The target was a HIT domain-containing protein from the Terrabacteria group.

Target sequence: MDCLFCKMIKGDVPCKKIYEDDLVIGILDLYPDSDGHTLIIPKEHYEDLTKIPNELLIHINDVVKEIMPTLMDKMKAKSFSTRVNYGESQAIKHYHMHLLPNYHMKPVTIKQDEAYDILKDVFKSN

Starting nanobody (VHH), numbered sequentially along the chain: EVQLVESGGGLVQAGGFLRLSCELRGSSLDNYVVAWFRQAPGKEREFVAGMKHNSYYAEFVKGRFTISRDNAKSTVYLQMSSLKPEDTAIYFCARSNADFSSSYFGVFDYWGRGTQVTVSS

The two are predicted to dock like this:
Amino acid sequence: MDCLFCKMIKGDVPCKKIYEDDLVIGILDLYPDSDGHTLIIPKEHYEDLTKIPNELLIHINDVVKEIMPTLMDKMKAKSFSTRVNYGESQAIKHYHMHLLPNYHMKPVTIKQDEAYDILKDVFKSN
Amino acid sequence: EVQLVESGGGLVQAGGFLRLSCELRGSSLDNYVVAWFRQAPGKEREFVAGMKHNSYYAEFVKGRFTISRDNAKSTVYLQMSSLKPEDTAIYFCARSNADFSSSYFGVFDYWGRGTQVTVSS
Repeated sequence: MDCLFCKMIKGDVPCKKIYEDDLVIGILDLYPDSDGHTLIIPKEHYEDLTKIPNELLIHINDVVKEIMPTLMDKMKAKSFSTRVNYGESQAIKHYHMHLLPNYHMKPVTIKQDEAYDILKDVFKSN
Repeated sequence: EVQLVESGGGLVQAGGFLRLSCELRGSSLDNYVVAWFRQAPGKEREFVAGMKHNSYYAEFVKGRFTISRDNAKSTVYLQMSSLKPEDTAIYFCARSNADFSSSYFGVFDYWGRGTQVTVSS
């Protein structure tokens, strides 16, 4: 498969992974829109919101509910937004959800590497 | 139609300075990462520096190069200082998608034709 996210999931392209379970990974954005800007990406390739099974959408929402309080705490965030792009604004045709602590409320204050050092061991699966 | 036009390359002595410019035509800079990559003969294209609201530099050039932007001119600059012969390459300007950002060249949708930088000893 010639998809960037599929290559990252396989380990062929490096990424800053802060979450992983059997169905999804969570990776940091290099030029974040907010501190701790994370993408939740299903391991199985579905092009967009119209293709991904509802059961997987439910799992992704469960992951967000699980990690959001800690992600907000570690990023010192008082607000939280999610974003799913569709159509022209979705540049990579593999479904993903953006997690955006303090989006549009505070400027970005830390780089991806700094966020990674804070978050890399926080969400280790049991 | 989006076009990226690089300029400012040339021949310079080791220790010297150059300022590269990348003008985006048909696009604003708003909400896009604009980055510089370079490619030496026989090597893969590699990330040099990128900018959106803040800047990020590849480890090998950190401290010697400065990326900046002028939104009114839709132009991104790479100020290069303390140049070394190993900096010799074609320098490309690229604009990322608005969805996911990384230093991986595959996330960049639009590319300039490149400008040659040659650093002599």

Nothing was tested at the bench, so all structures and effects on binding are computed predictions.

## Mutant 1: position 107

The binder received aspartate in place of Val107 in CDR3. The starting design had no reliable pose, so the valine's contacts were unknown. The mutant ranked lower. It could not be placed reliably either, which left the result unexplained, and the starting design remained the current lead.

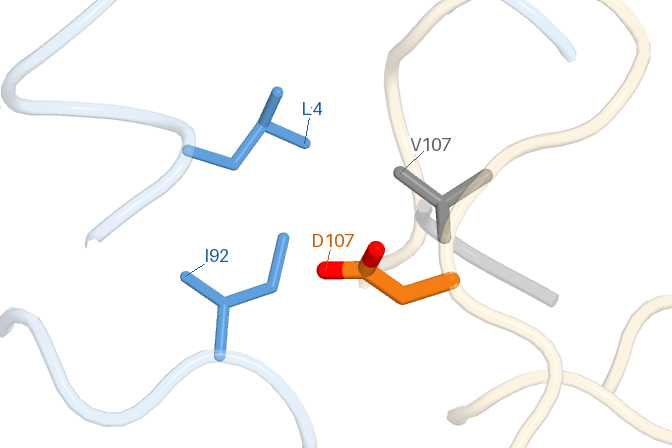
Aspartate (orange) in place of binder Val107 (gray), with target Leu4 and Ile92 (blue). These views use one predicted model apiece and draw its polar contacts as dashes; some don't hold up in repeat predictions, and the text doesn't count them.

## Mutant 2: positions 99, 100 and 104

CDR3 took leucine in place of Asp99, tyrosine in place of Phe100 and asparagine in place of Tyr104, none of which had known partners. Predicted binding was reduced. The pose stayed uncertain, and no single replacement could be blamed.

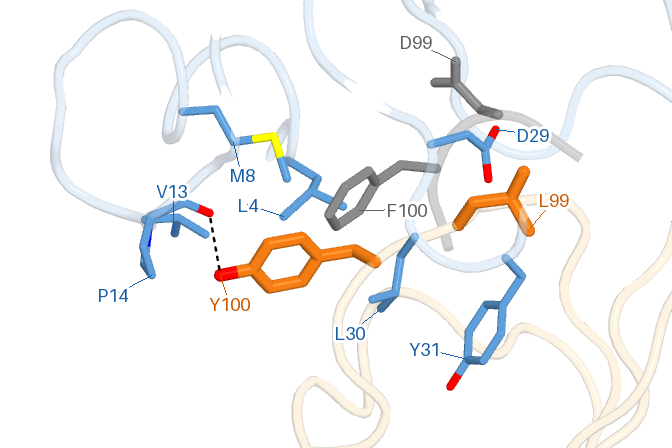
Leucine and tyrosine in place of binder Asp99 and Phe100, with the old binder laid onto the new pose and target Leu4, Met8 and Asp29 to Tyr31 drawn.

## Mutant 3: positions 100 and 104

Tyrosine in place of Phe100 and phenylalanine in place of Tyr104 moved a hydroxyl between two CDR3 rings whose contacts were unknown. The pair was predicted to be damaging, and no dependable pose emerged to show why.

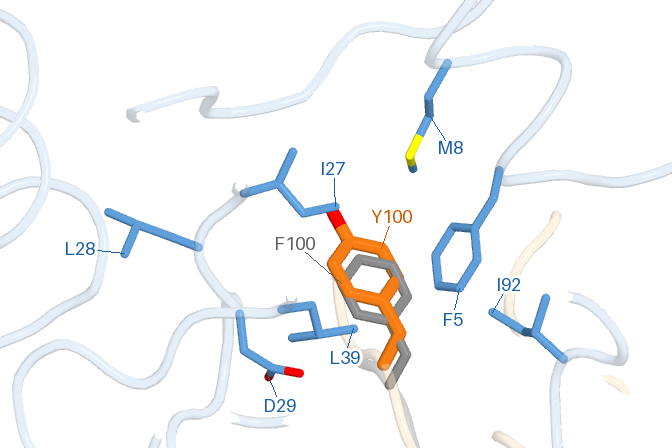
Tyrosine in place of binder Phe100, with target residues including Phe5, Met8, Leu39 and Ile92.

## Mutant 4: positions 50 and 101

This mutant had glutamate in place of Gly50 in CDR2 and arginine in place of Ser101 in CDR3, both sites without assigned contacts. It ranked below the current lead. Large charged side chains may have been hard to accommodate, but the pose was too uncertain to tell.

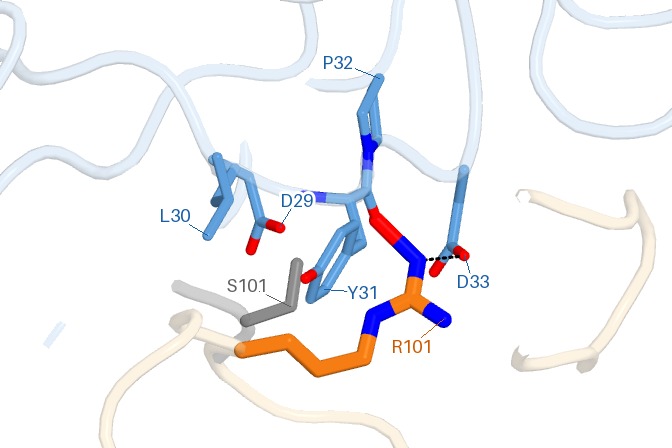
Arginine in place of binder Ser101, with target Asp29 to Asp33.

## Mutant 5: position 56

CDR2 received histidine in place of Tyr56, whose partners were unknown. Predicted binding was about unchanged, and the starting design was kept. The mutant did, however, adopt a defined pose, with binder His56 resting against target Leu30 and Tyr31.

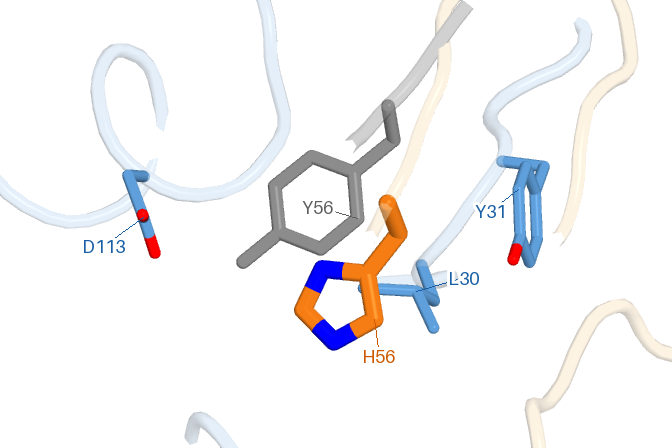
Histidine in place of binder Tyr56, with target Leu30, Tyr31 and Asp113.

## Mutant 6: positions 56 and 101

The binder took lysine in place of Tyr56 and methionine in place of Ser101, again with no earlier contacts for comparison. The mutant ranked lower. Unlike the histidine version, it found no settled position on the target, so contacts offered no explanation.

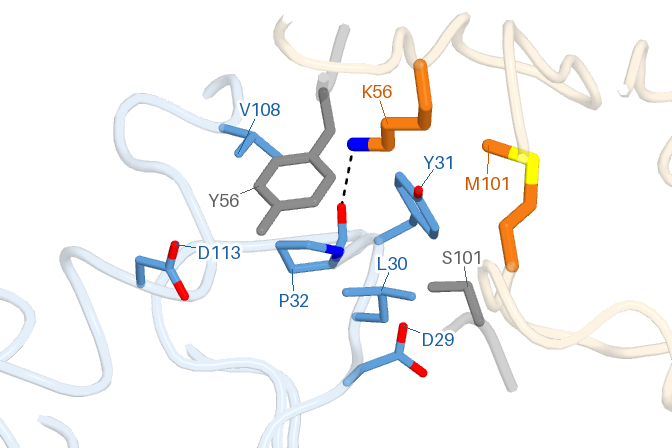
Lysine and methionine in place of binder Tyr56 and Ser101, with target Asp29 to Pro32, Val108 and Asp113.

## Mutant 7: positions 54, 56 and 100

Valine in place of Asn54 and histidine in place of Tyr56 in CDR2 were combined with tyrosine in place of Phe100 in CDR3. None of the old residues had established contacts. Predicted binding was improved, and this mutant became the current lead.

The pose was now well defined. Binder Val54 lay against target Val108 and Lys111, and binder His56 against target Leu30 and Tyr31. Binder Tyr100 occupied a hydrophobic patch of target Leu4, Phe5, Met8, Ile27, Leu39 and Ile92, a plausible home for an aromatic ring. Neither His56 nor Tyr100 had brought a gain in earlier mutants, so the benefit could have come from Val54 or from the combination.

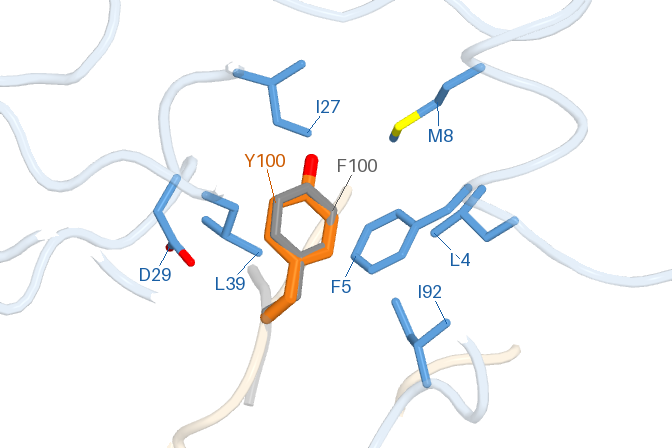
Tyrosine in place of binder Phe100, with target Leu4, Phe5, Met8, Ile27, Leu39 and Ile92.

## Mutant 8: positions 54 and 101

The binder received tryptophan in place of Val54, which had touched target Val108 and Lys111, and alanine in place of Ser101, which had touched target Tyr31. The modelled interface improved, and both replacements were carried forward.

Binder Trp54 spread along the target loop from Val108 to Lys111, while binder Ala101 kept the contact with target Tyr31. Binder His56 gained a hydrogen bond to the backbone of target Leu30. In exchange, binder His53 and Tyr100 lost contact with target Asp33 and Leu4, respectively, and the backbone of binder Ser55 lost its hydrogen bond to target Lys111. The broad indole, the less polar alanine or both may have outweighed these losses.

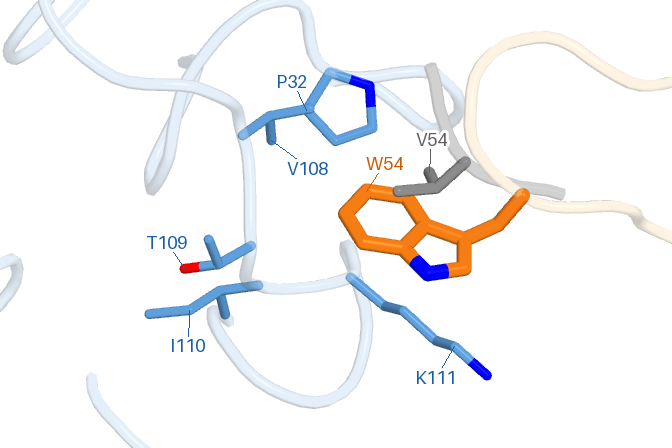
Tryptophan in place of binder Val54, with target Pro32 and Val108 to Lys111.

## Mutant 9: position 98

CDR3 took glycine in place of Ala98, which had only grazed target Asp33 and Arg83. The replacement was predicted to be advantageous and joined the current lead. Glycine made just a faint contact with target Arg83, so contacts did not explain the gain. Its small size or backbone freedom may have suited the shape of the loop.

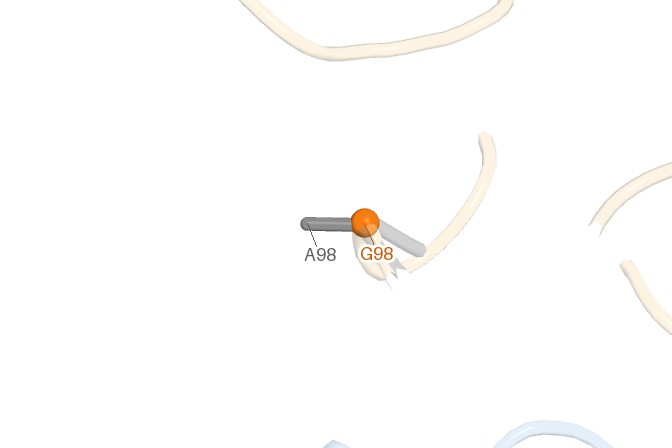
Glycine in place of binder Ala98, with no target residue close enough to be drawn.

## Mutant 10: positions 54, 102 and 107

This mutant had valine in place of Trp54, glycine in place of Ser102 and aspartate in place of Val107. On the target, the tryptophan had covered Val108 to Lys111, the serine had brushed Leu4, Leu30 and Tyr31, and the old valine had leaned on Ile92. The mutant ranked far lower.

Binder Val54 reached only target Pro32 and Lys111, and binder Gly102 and Asp107 made marginal contacts. Binder Lys52 and Asn97 also lost hydrogen bonds to the target backbone at Tyr31 and Ser89. Reduced loop coverage and a charge beside the hydrophobic target Ile92 were both plausible causes.

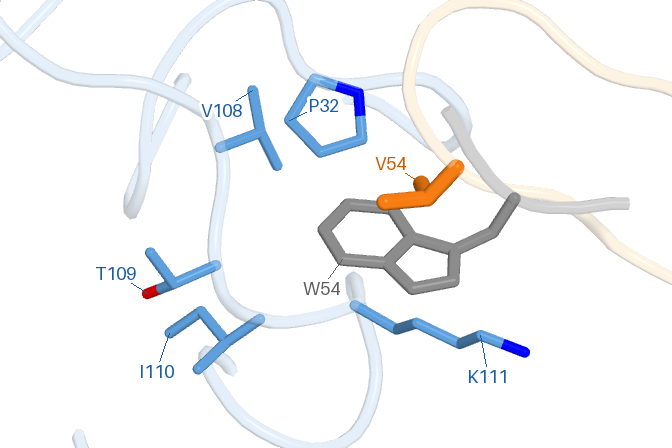
Valine in place of binder Trp54, with target Pro32 and Val108 to Lys111.

## Mutant 11: positions 97 and 109

CDR3 received serine in place of Asn97 and alanine in place of Asp109. The asparagine had hydrogen-bonded to the backbone of target Glu88 and Ser89 and touched target Ser89 and Ala91, while the aspartate had just reached target Glu88. The mutant ranked higher and became the current lead.

Binder Ser97 kept only the hydrogen bond and contact with target Ser89, and binder Ala109 had no lasting partner. The gain therefore came despite reduced contact. Removing a negative charge near target Glu88 may have eased repulsion, or serine may have fitted better, but neither replacement was tried alone.

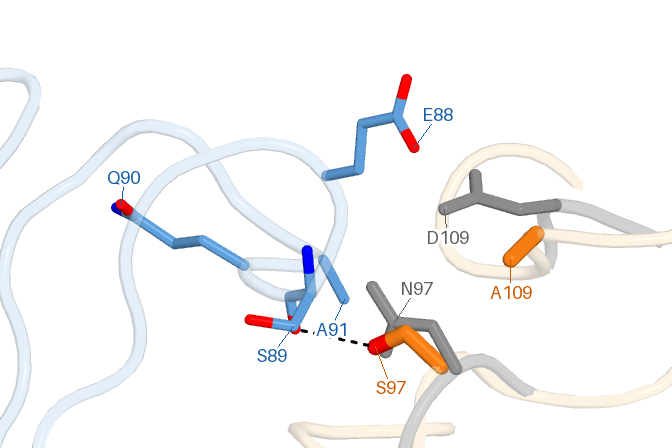
Serine and alanine in place of binder Asn97 and Asp109, with target Glu88 to Ala91.

## Mutant 12: lysine at 97

The binder took lysine in place of Ser97, which had hydrogen-bonded to the backbone of target Ser89. Predicted binding was reduced, and serine stayed. Lysine lay against target Ser89 and Ala91 without that bond, and the backbone of binder Asp99 lost its hydrogen bond to target His98. New contacts from binder Tyr100 to target Met8 and from binder Val107 to target Ala91 apparently did not compensate.

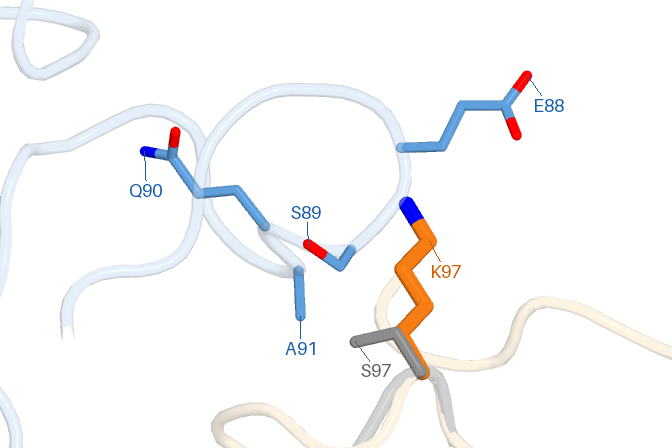
Lysine in place of binder Ser97, with target Glu88 to Ala91.

## Mutant 13: aspartate at 97

Next came aspartate in place of binder Ser97, the partner of target Ser89. The modelled interface deteriorated sharply. Aspartate touched target Ser89 and Ala91, but its hydrogen bond went to the backbone of Ala91 instead. A carboxylate cannot donate a hydrogen bond as serine can, and its charge probably sat poorly near target Glu88.

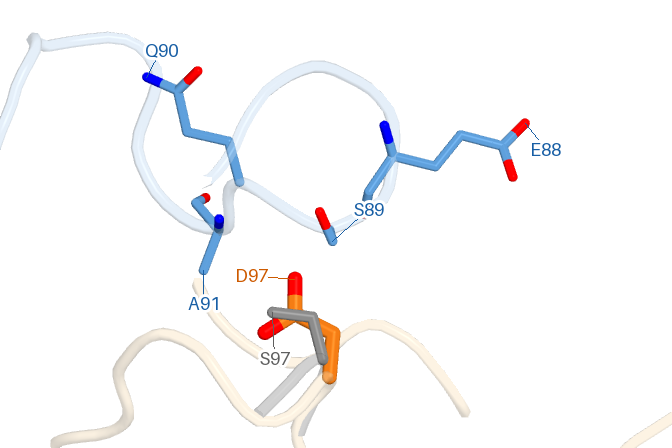
Aspartate in place of binder Ser97, with target Glu88 to Ala91.

## Mutant 14: positions 98, 99 and 104

CDR3 received leucine in place of Gly98, phenylalanine in place of Asp99 and phenylalanine in place of Tyr104. The glycine had skimmed target Asp33 and Arg83, and the tyrosine had rested on target Met1. The aspartate had hydrogen-bonded to target Asn85, His96 and His98 and to the backbone of target Ala91.

The combination was predicted to be severely damaging, and the binder could no longer be placed reliably. A phenyl ring cannot reproduce the aspartate's polar network, which made that loss a likely contributor, although bulk at binder position 98 could also have mattered.

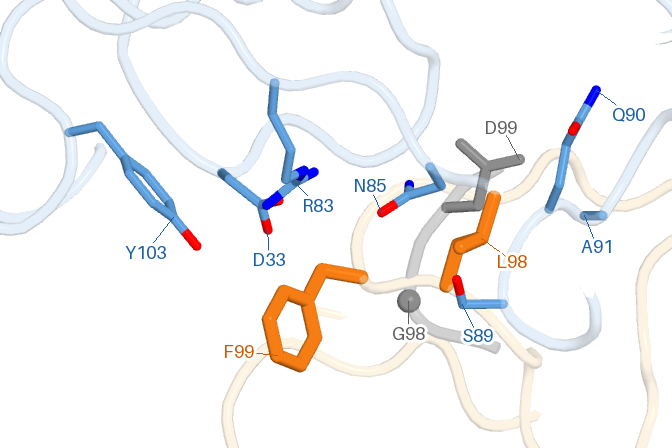
Leucine and phenylalanine in place of binder Gly98 and Asp99, laid onto the earlier pose, with target Asp33, Arg83, Asn85 and Ser89 to Ala91.

## Mutant 15: positions 98 and 100

The binder took aspartate in place of Gly98, at the fringe of target Asp33 and Arg83, and arginine in place of Tyr100, which had nestled against target Phe5, Leu39 and Ile92. Predicted binding was greatly reduced.

The pose shifted, leaving binder Asp98 without a stable partner and binder Arg100 only grazing target Asp33. Binder Tyr104 and Phe105 found new contacts around target Leu30, but binder Ser97 let go of target Ser89. Arginine probably suited the hydrophobic patch poorly, though its effect could not be separated from losing the glycine.

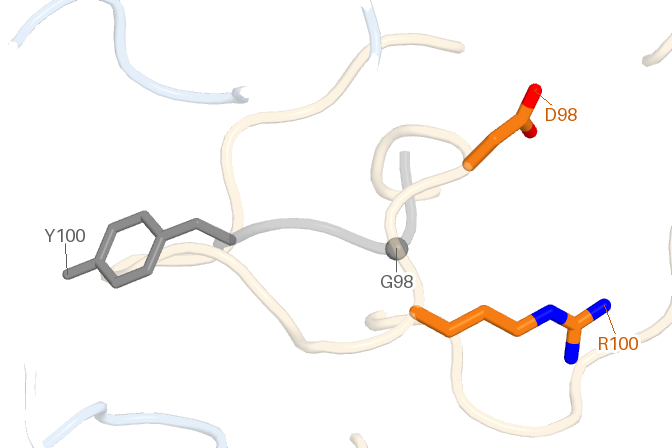
Aspartate and arginine in place of binder Gly98 and Tyr100, with the old binder laid onto the new pose and no target residue near enough to draw.

## Mutant 16: tyrosine at 98

The sole replacement was tyrosine in place of binder Gly98, which had lightly touched target Asp33 and Arg83. The mutant ranked far below the current lead. The new residue's backbone hydrogen-bonded to target Asn85, and binder Tyr100 gained contact with target Met8 and Asp29, but the backbone bond from binder Asp99 to target His98 disappeared. Together with the alanine result, this suggested that a side chain here hindered the seating of CDR3.

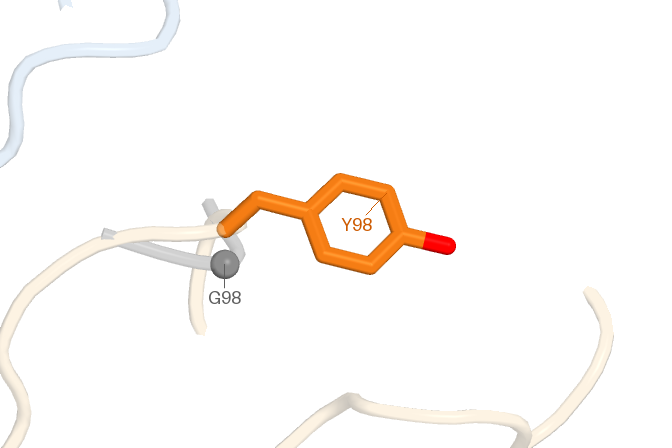
Tyrosine in place of binder Gly98, with no target residue close enough to be drawn.

## Mutant 17: positions 50, 97 and 101

This mutant had leucine in place of Gly50, aspartate in place of Ser97 and glycine in place of Ala101. Target Tyr31 had met the old glycine faintly and the alanine more closely, while the serine had bonded to target Ser89. Predicted binding fell steeply, and no trustworthy pose remained. Aspartate at binder position 97 had been very damaging alone, so little could be inferred about the other replacements.

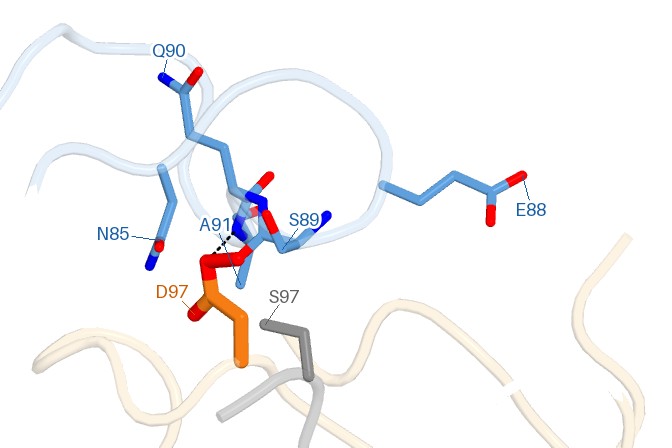
Aspartate in place of binder Ser97, with target Asn85 and Glu88 to Ala91.

## Mutant 18: positions 97 and 104

CDR3 received aspartate in place of Ser97 and methionine in place of Tyr104, the partners of target Ser89 and Met1, respectively. The modelled interface deteriorated greatly, and the current lead was kept. Binder Asp97 only skirted target Glu88 to Ala91, binder Met104 held no consistent contact, and binder Asp99 lost its backbone bond to target His98. The aspartate alone could have accounted for the decline, leaving the role of methionine unclear.

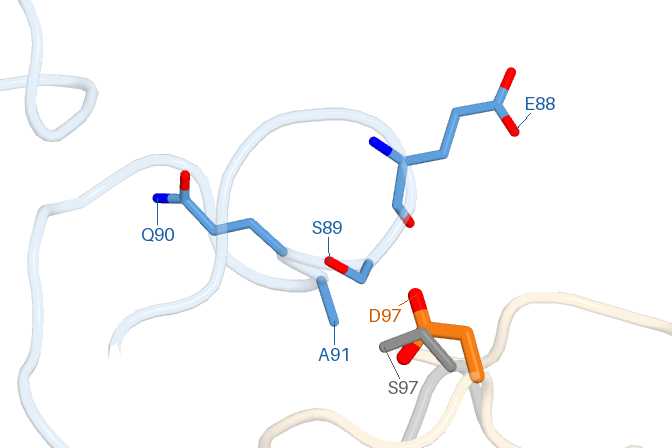
Aspartate in place of binder Ser97, with target Glu88 to Ala91.

## The final design

Mutant 11 was the best design overall, ranking far above the start with a confidently predicted interface. It carried Trp54, His56, Ser97, Gly98, Tyr100, Ala101 and Ala109, accumulated through mutants 7, 8, 9 and 11.

Final sequence: EVQLVESGGGLVQAGGFLRLSCELRGSSLDNYVVAWFRQAPGKEREFVAGMKHWSHYAEFVKGRFTISRDNAKSTVYLQMSSLKPEDTAIYFCARSSGDYASSYFGVFAYWGRGTQVTVSS

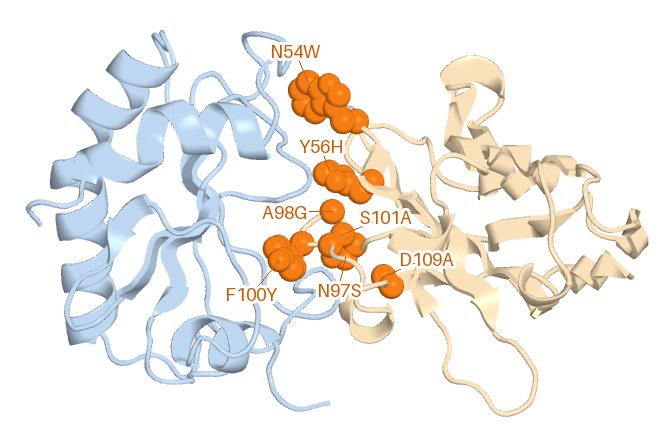
The final complex, with the target pale blue, the binder pale orange and side chains that differ from the start as orange spheres.

## What the predictions favored

In CDR3, the predictions favored a polar anchor beside an aromatic one. Binder Asp99 bonded to target Asn85, His96 and His98, while binder Tyr100 covered target Phe5, Leu39 and Ile92, although neither position was varied alone. Just before them, the best design had a small neutral residue at 97, hydrogen-bonded to the backbone of target Ser89, and glycine at 98.

Around target Leu30 to Asp33, the favored binder offered His56 and Lys52 for hydrogen bonds to the backbone, with Lys52 also forming a salt bridge to target Asp33. Binder Val33 and Ala101 gave target Tyr31 compact nonpolar neighbors. A large aromatic at binder position 54, alongside His53, covered the target loop beginning at Val108, and binder Tyr104 and Val107 met target Met1 and Ile92.

The clearest things to avoid in the binder were lysine or aspartate at 97, a side chain at 98 and aspartate at 107. Hydrophobic residues at 99 and arginine at 100 were also disfavored in the predictions, though only as parts of combined replacements.